Biochemist: The target is a restriction endonuclease from Archangium, or possibly one domain of it: MSRIGRGWGSGGGAVYVDGLSCLVECKHWREPVDFSPIAKFKVRVDRRPPAALGLMFSVKGFTEPALREAYAQPLRNVLLWDGRDVSLAVRGGMRAALGAKWRKAVEEAQVDYELKAEDFP

The starting design is a 91-residue minibinder: MYIQIHFTIEIDDDDDDKFPQITISYSDDNVNIEIYDKNGNKFNSDEIKELIEYIGYYLETSSFDDLDSEALFFPLTILLLMLDLILDIVR

Predicted structure:
């Protein structure tokens, strides 16, 4: 049984709340992002009101060690996006993209879920 | 309904580089965008409108496979995605 709020899963796959505070960090680096920048960003997100959500975008993605460390996070308030995720969101819409990534983070503790074409209507 | 999104942009492994700080907020059926340069000076509404239109033009005419060749393309694309998100949510 889904714990998703009323209408979330049926609303086109997007997740939203009636009051959203979002931090967005865009890394246009030549190298994949390691865990230290993720941890630094999480501290900034955690310093905001309890409803804050962090979105970290890295064009070259994240190192394998960084993703392993991110899997152990106790809070699913930071979502990790790479260049492929961005490309799919441009084509398919950010609401559906966010819904799919949020659902994986909430339901499967997977904050680095890679978007797929089938995540979009 | 109230939505607020804050952006931090970093290019080329520069920690703590102060690129434009961007706040998008939605309340009372209004979308407000505040952009500050690295010196703390606020962009005026015409500058913001031109930036958003510029991003839209490039997204229609460019391939994302070229993200590595455009230092500002990736952050500006994400700004547009978040604006589209707000507009989609509030509709």
């Amino acid at each position: 049984m889904s714990r998703i709020g009323r209408g979330w899963g049926s609303g086109g796959g997007a997740v939203y709340v009636d009051g959203l505070s979002c931090l967005v960090e865009c890394k246009h680096w030549r190298e994949p992002v390691d865990f230290s920048p993720i941890a630094k960003f999480k501290v900034r997100v955690d310093r905001r009101p309890p409803a804050a959500l962090g979105l970290m975008f890295s064009v070259k993605g994240f190192t394998e060690p960084a993703l392993r460390e991110a899997y152990a996070q106790p809070l699913r308030n930071v979502l990790l996006w790479d260049g492929r995720d961005v490309s799919l969101a441009v084509r398919g819409g950010m609401r559906a993209a966010l819904g799919a990534k949020w659902r994986k983070a909430v339901e499967e503790a997977q904050v680095d879920y890679e978007l797929k074409a089938e995540d979009f209507p | 309904m109230y939505i607020q999104i804050h952006f931090t942009i970093e290019i080329d492994d520069d920690d703590d580089d102060k690129f434009p700080q961007i706040t998008i907020s939605y309340s009372d059926d209004n979308v407000n965008i505040e952009i500050y340069d690295k010196n703390g000076n606020k962009f005026n509404s015409d500058e913001i409108k031109e930036l958003i239109e510029y991003i839209g033009y490039y997204l229609e005419t460019s391939s994302f496979d070229d993200l590595d060749s455009e230092a500002l393309f990736f952050p500006l694309t994400i700004l547009l995605l978040m604006l589209d998100l707000i507009l989609d949510i509030v509709r």

How does it sit?

Structural biologist: Its first strand pairs with a target strand through backbone hydrogen bonds running from target L20 to H28. Its second helix lies against a largely hydrophobic target surface that includes C26, F57, V86, V90 and M94. All structures and binding effects here are inferred by computation rather than observed.

Biochemist: The first step is I3V with H6L. Binder I3 has no steady contact, and H6 pairs with the backbone of target C22. Is binding preserved, improved or reduced?

Structural biologist: Reduced, in the prediction, so the parent sequence stays. The pose shifts, with L6 pairing with target G13 and A14, and backbone bonds to target L20 and H28 disappear. Disrupted strand pairing probably explains the loss.

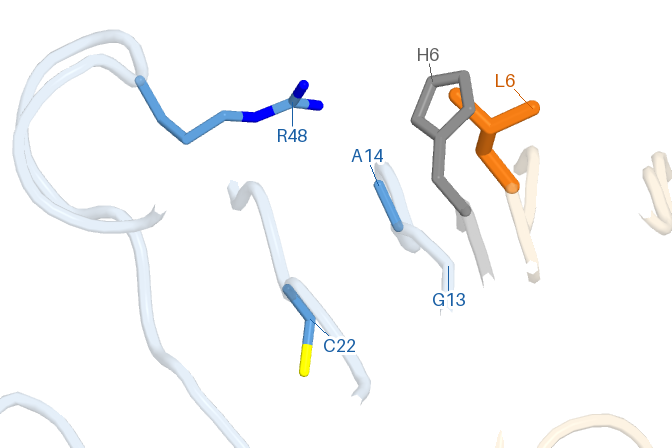
H6L near target G13, A14, C22 and R48, with the old side chain gray, the new one orange and target residues blue. Dashes in these pictures mark polar contacts in a single prediction; the discussion ignores those that don't recur across predictions.

Biochemist: Next come I11V and L59R. I11 grazes target H28, and L59, in the binder's first helix, has no steady contact. Do they hurt or help?

Structural biologist: They help predicted binding, and both carry forward. V11 settles against target H28, and binder Q4 and D68 gain hydrogen bonds to target R48 and H28. R59 makes no steady contact. The fit may be snugger, but neither edit can be credited alone.

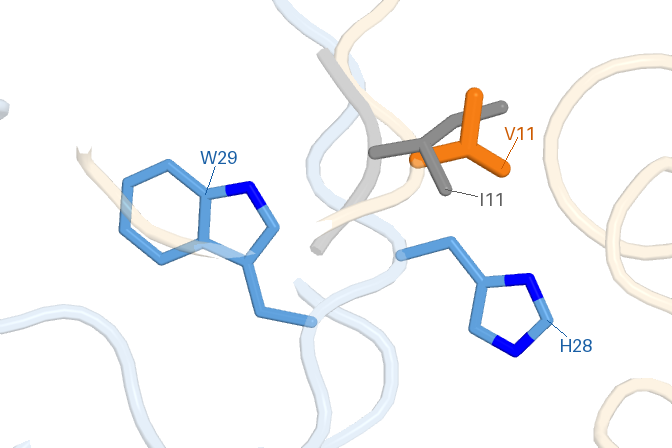
I11V beside target H28 and W29.

Biochemist: Take Y2L, F64Q and L67A. Y2 pairs with target L20, while loop residues F64 and L67 rest on target V90 and V86. Would the binder be worse or better?

Structural biologist: Worse, as modelled, and the edits are dropped. L2 keeps the backbone bond, but Q64 and A67 lose their contacts. A polar amide and a lone methyl probably cover those valines poorly.

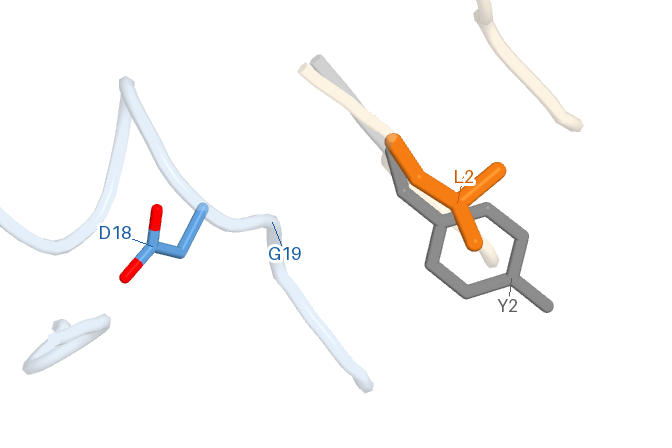
Y2L near target D18 and G19.

Biochemist: In the second helix, consider A71V and F74W. A71's backbone bonds to target H28, and F74 nestles among target residues including H28, F57, V59 and V86. Does this variant outperform the parent sequence?

Structural biologist: No, it is predicted to underperform badly. V71 only brushes H28. W74 keeps much of the site and bonds to the backbone of target K27, but binder E10, V11 and F64 lose packing. The bulkier pair may unsettle the surrounding fit.

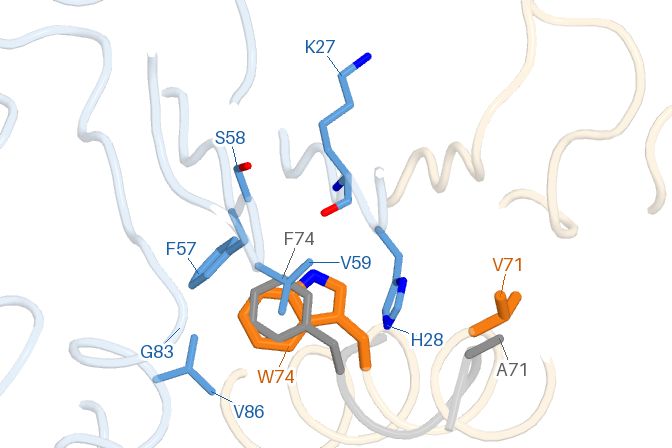
F74W and A71V with target K27, H28, F57, S58, V59, G83 and V86.

Biochemist: What about F7H and T8I? F7 lies on target V24, and T8 pairs with target V24 and C26. Does binding hold, rise or fall?

Structural biologist: Predicted binding falls sharply, so neither stays. Those contacts survive, and I8 adds target E25, but binder D68 loses its bond to target H28. Polar histidine may suit the valine poorly, though the contacts don't settle the cause.

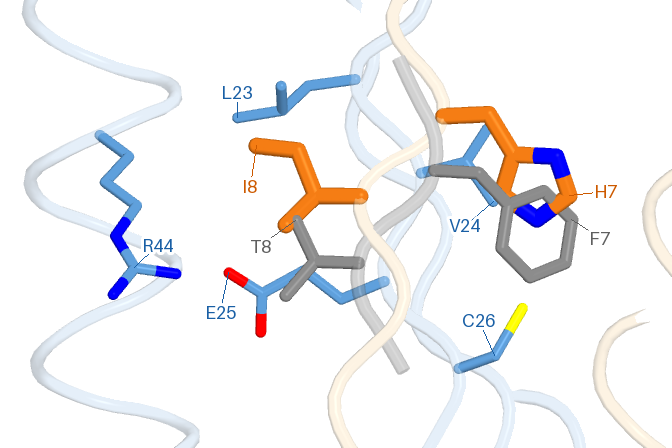
T8I and F7H with target L23, V24, E25, C26 and R44.

Biochemist: Now I3V comes with F64M. In the parent sequence, I3 touches target L20 and F64 covers target V90. Is that a help or a hindrance?

Structural biologist: A large hindrance, by prediction. V3 still touches L20, but M64 has no steady contact. Flexible methionine may not replace a flat ring, although I3V has appeared in a losing variant before and could share the blame.

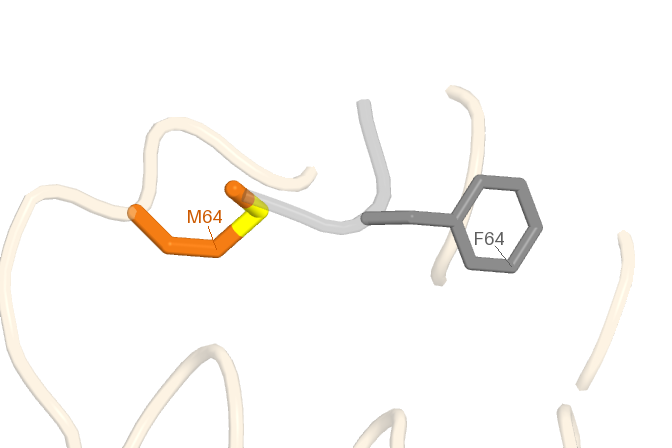
F64M, with the old binder laid onto the new pose and no target residue close enough to draw.

Biochemist: Suppose we have I5F and L67F, where I5 contacts target C22 and L67 contacts target V86. Better or worse?

Structural biologist: Neither, in the model, so the parent sequence stands. The rings keep those contacts and add target L20 and V59, respectively. Binder D65 loses a salt bridge with target R91, so gains and losses may cancel.

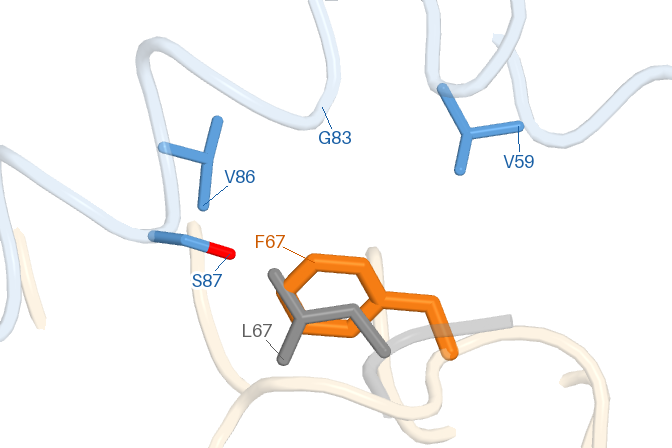
L67F among target V59, G83, V86 and S87.

Biochemist: Then L67Y and D68A. L67 sits on target V86, while D68 bonds to target H28, touches V59 and forms a salt bridge with K60. Does this beat the parent sequence?

Structural biologist: No, its computed binding is weaker. Y67 has no steady contact, A68 just skims V86, and the pose shifts, altering the strand pairing. Alanine cannot pair with a lysine's charge, so the loop may have lost an anchor.

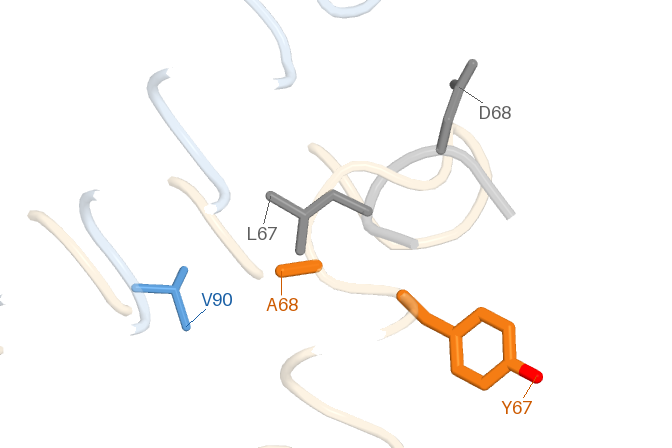
D68A and L67Y near target V90, with the old binder laid onto the new pose.

Biochemist: Consider E10S, A71P and P75F. E10 pairs with target C26 and H28, touches W29 and forms a salt bridge with K27, close to negative E25. A71 bonds to target H28, and P75 touches C26. Is binding preserved, improved or reduced?

Structural biologist: Improved, by prediction, and all three carry forward. S10 keeps the pairing and hydrogen-bonds to target W29. P71 and F75 both press on target H28, with F75 still covering C26. Less repulsion from E25 and fuller packing could both contribute.

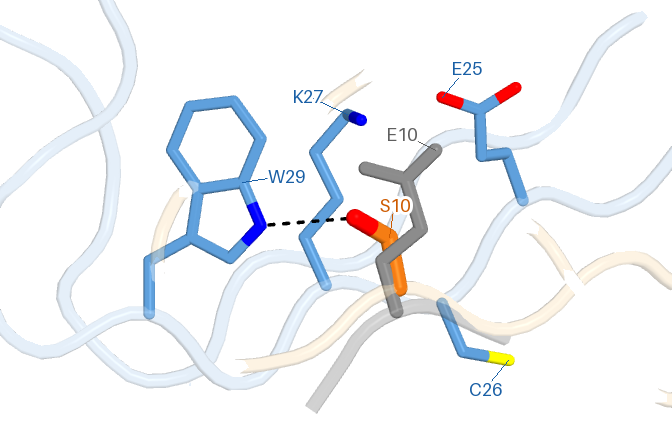
E10S with target E25, C26, K27 and W29.

Biochemist: How about I5L, S10A and F64L? I5 touches target C22, S10 bonds to target W29, and F64 covers target V90. Do they help or hurt?

Structural biologist: They hurt predicted binding greatly and are discarded. L5 and L64 keep their contacts, and A10 touches W29 without the hydrogen bond. The missing hydroxyl or the missing ring could be responsible.

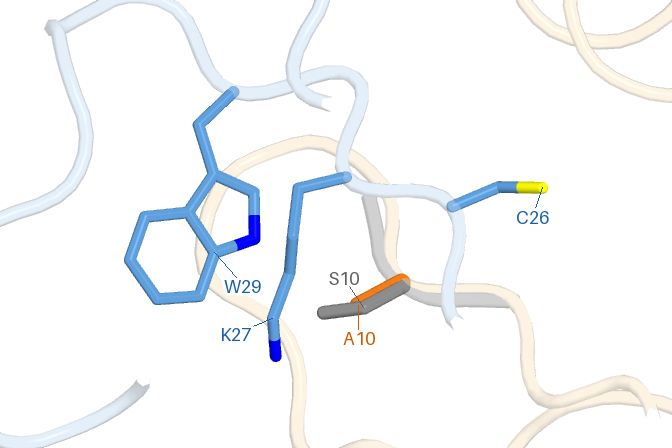
S10A with target C26, K27 and W29.

Biochemist: Next are K18Y and P71Y. The binder's loop residue K18 forms a salt bridge with target E25, near positive K27 and R44, and P71 rests on target H28. Would binding get worse or better?

Structural biologist: Much worse, as computed. Y18 has no steady contact, Y71 still touches H28, and binder D13 loses its hold on target W29 and R30. The lost charge pair or the lost rigidity of proline may matter.

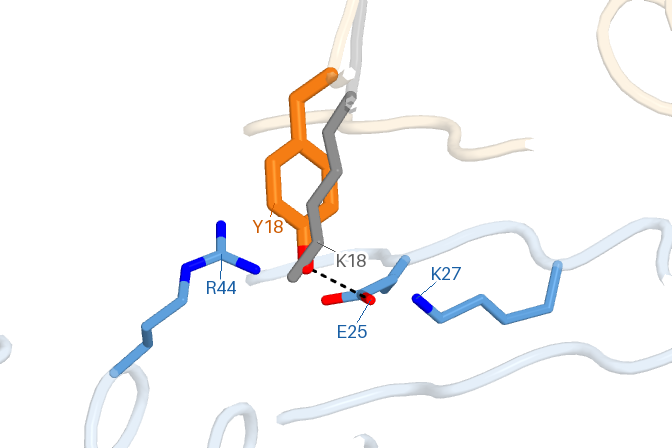
K18Y near target E25, K27 and R44.

Biochemist: Take D13P and L81M. Loop residue D13 touches target W29 and bonds to the backbone of R30, while helical L81 meets target A89, V90 and M94. Does the variant outperform the parent sequence?

Structural biologist: Yes, it is predicted to, and both edits are kept. P13 stays on W29, and binder D16 gains a salt bridge with target K27. M81 keeps leucine's contacts and also reaches target F57 and V86. Its longer chain probably fills the hydrophobic patch better, while proline may steady the loop.

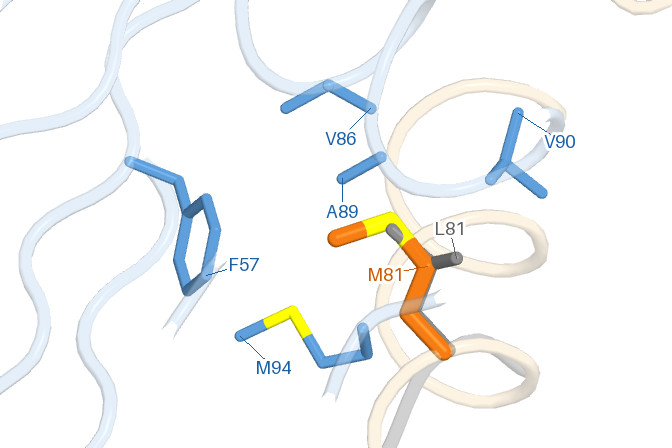
L81M among target F57, V86, A89, V90 and M94.

Biochemist: What of T8S and I78V? T8 pairs with target V24 and C26, and I78 lies against target C26, F57 and V86. What happens to binding?

Structural biologist: It is expected to be preserved, so the parent sequence stays. Both smaller residues keep those contacts. The pairing at binder position 8 uses the backbone, and valine apparently still covers its patch.

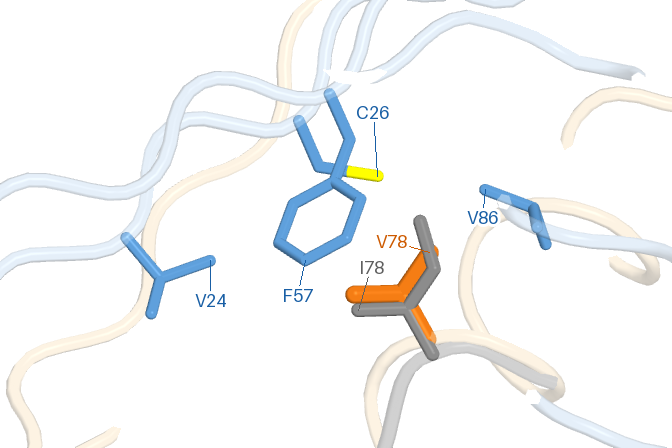
I78V with target V24, C26, F57 and V86.

Biochemist: Now I5V, H6E and I89L. I5 touches target C22, H6 pairs with target C22 and V24, and I89 grazes target L20 and R95. Do they hurt or help?

Structural biologist: Neither, in the prediction, and none is kept. V5 and E6 retain their contacts, E6 adds a salt bridge with target R48, and L89 meets target W8 and R95. An exposed salt bridge may gain little against competing water.

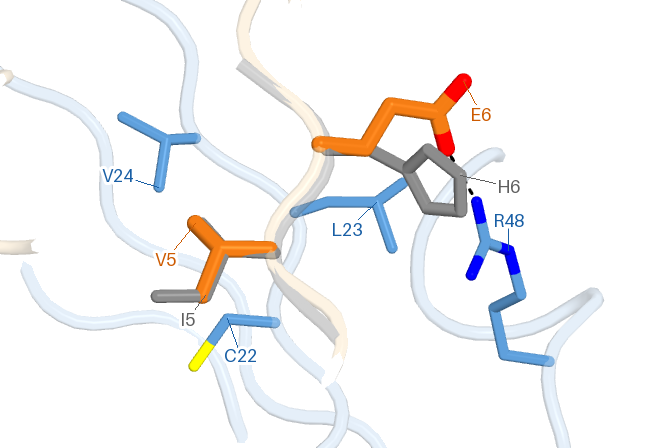
H6E and I5V with target C22, L23, V24 and R48.

Biochemist: Consider Q4H, S10N and F64E. Besides their strand pairing, Q4 bonds to target R48 and S10 to target W29. F64 covers target V90, and its backbone bonds to R91. Better or worse?

Structural biologist: Far worse, as modelled. H4 loses the R48 bond, although N10 bonds to target K27 as well as W29. E64 trades V90 packing for a salt bridge with R91. The new polar contacts apparently cannot make up for the losses.

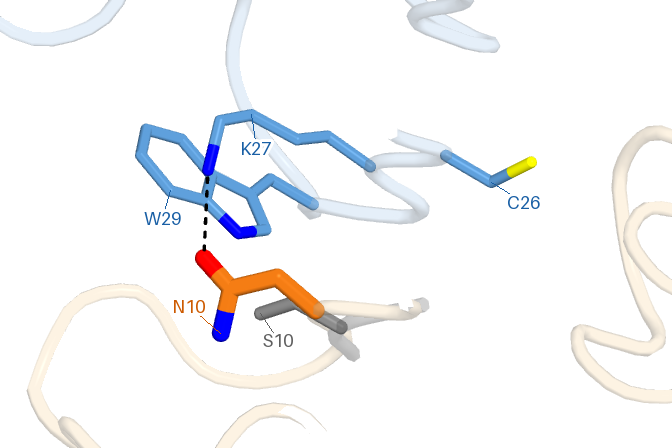
S10N with target C26, K27 and W29.

Biochemist: And T8S with F64E? T8 pairs with target V24 and C26, and F64 holds target V90 and R91. Does that surpass the parent sequence?

Structural biologist: No, predicted binding falls far short. S8 keeps its pairing, while E64 again pairs with R91 and leaves V90. Since T8S was tolerated alongside I78V, F64E is the likelier cause, suggesting that a charge cannot replace this ring.

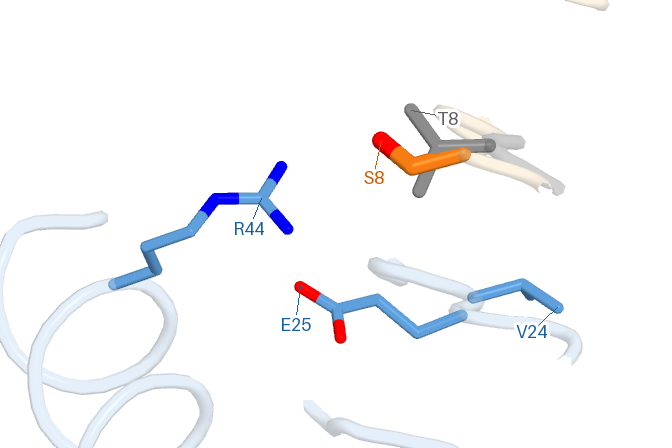
T8S near target V24, E25 and R44.

Biochemist: Take T8G, V11N and I78L. T8 pairs with target V24 and C26, V11 now only brushes target H28 and W29, and I78 meets target C26, F57 and V86. Is binding preserved, improved or reduced?

Structural biologist: Reduced, by prediction, so these are dropped. Contacts at the edited positions barely change and don't explain the result. Glycine's flexibility may weaken the strand, but that edit is not isolated.

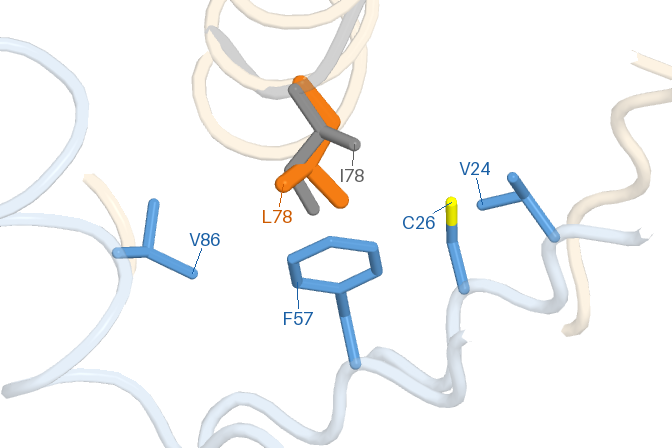
I78L with target V24, C26, F57 and V86.

Biochemist: Which design is best overall?

Structural biologist: The one carrying E10S, I11V, D13P, L59R, A71P, P75F and L81M. It is predicted to bind far better than the starting design, with a confidently modelled interface.

Its sequence is: MYIQIHFTISVDPDDDDKFPQITISYSDDNVNIEIYDKNGNKFNSDEIKELIEYIGYYRETSSFDDLDSEPLFFFLTILLMMLDLILDIVR

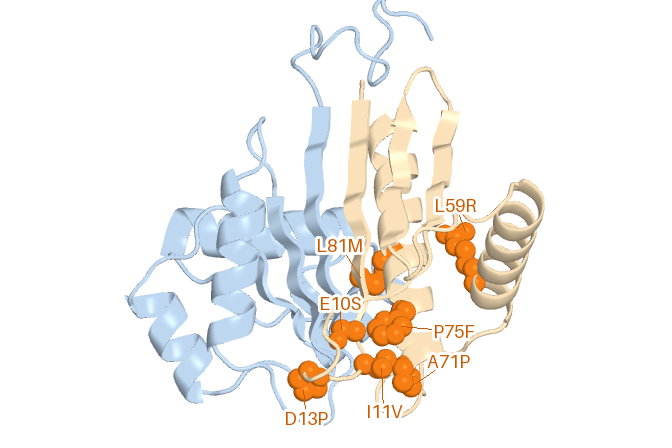
The final complex, with the target pale blue, the binder pale orange and side chains that differ from the start as orange spheres.

Biochemist: So what does this target want from a binder?

Structural biologist: The predictions favor a binder strand, positions 2 to 10, paired along target L20 to H28, with hydrophobic side chains at 3, 5 and 7 and serine at 10 bonding to target W29. They favor a hydrophobic helix face, with binder P71, F74 and F75 around target H28, isoleucine or valine at 78, M81 reaching target F57, and L85 on target M94. In the loop before that helix, they favor F64 over target V90, leucine or phenylalanine at 67, and D68 beside target K60.

They disfavor shifting the strand pairing and trading hydrophobic packing for charge. Every variant replacing binder F64 has weaker predicted binding, as do those enlarging F74 or removing the charge of K18 or D68. Because the edits came in groups, these preferences are firmer for the combinations than for any single residue.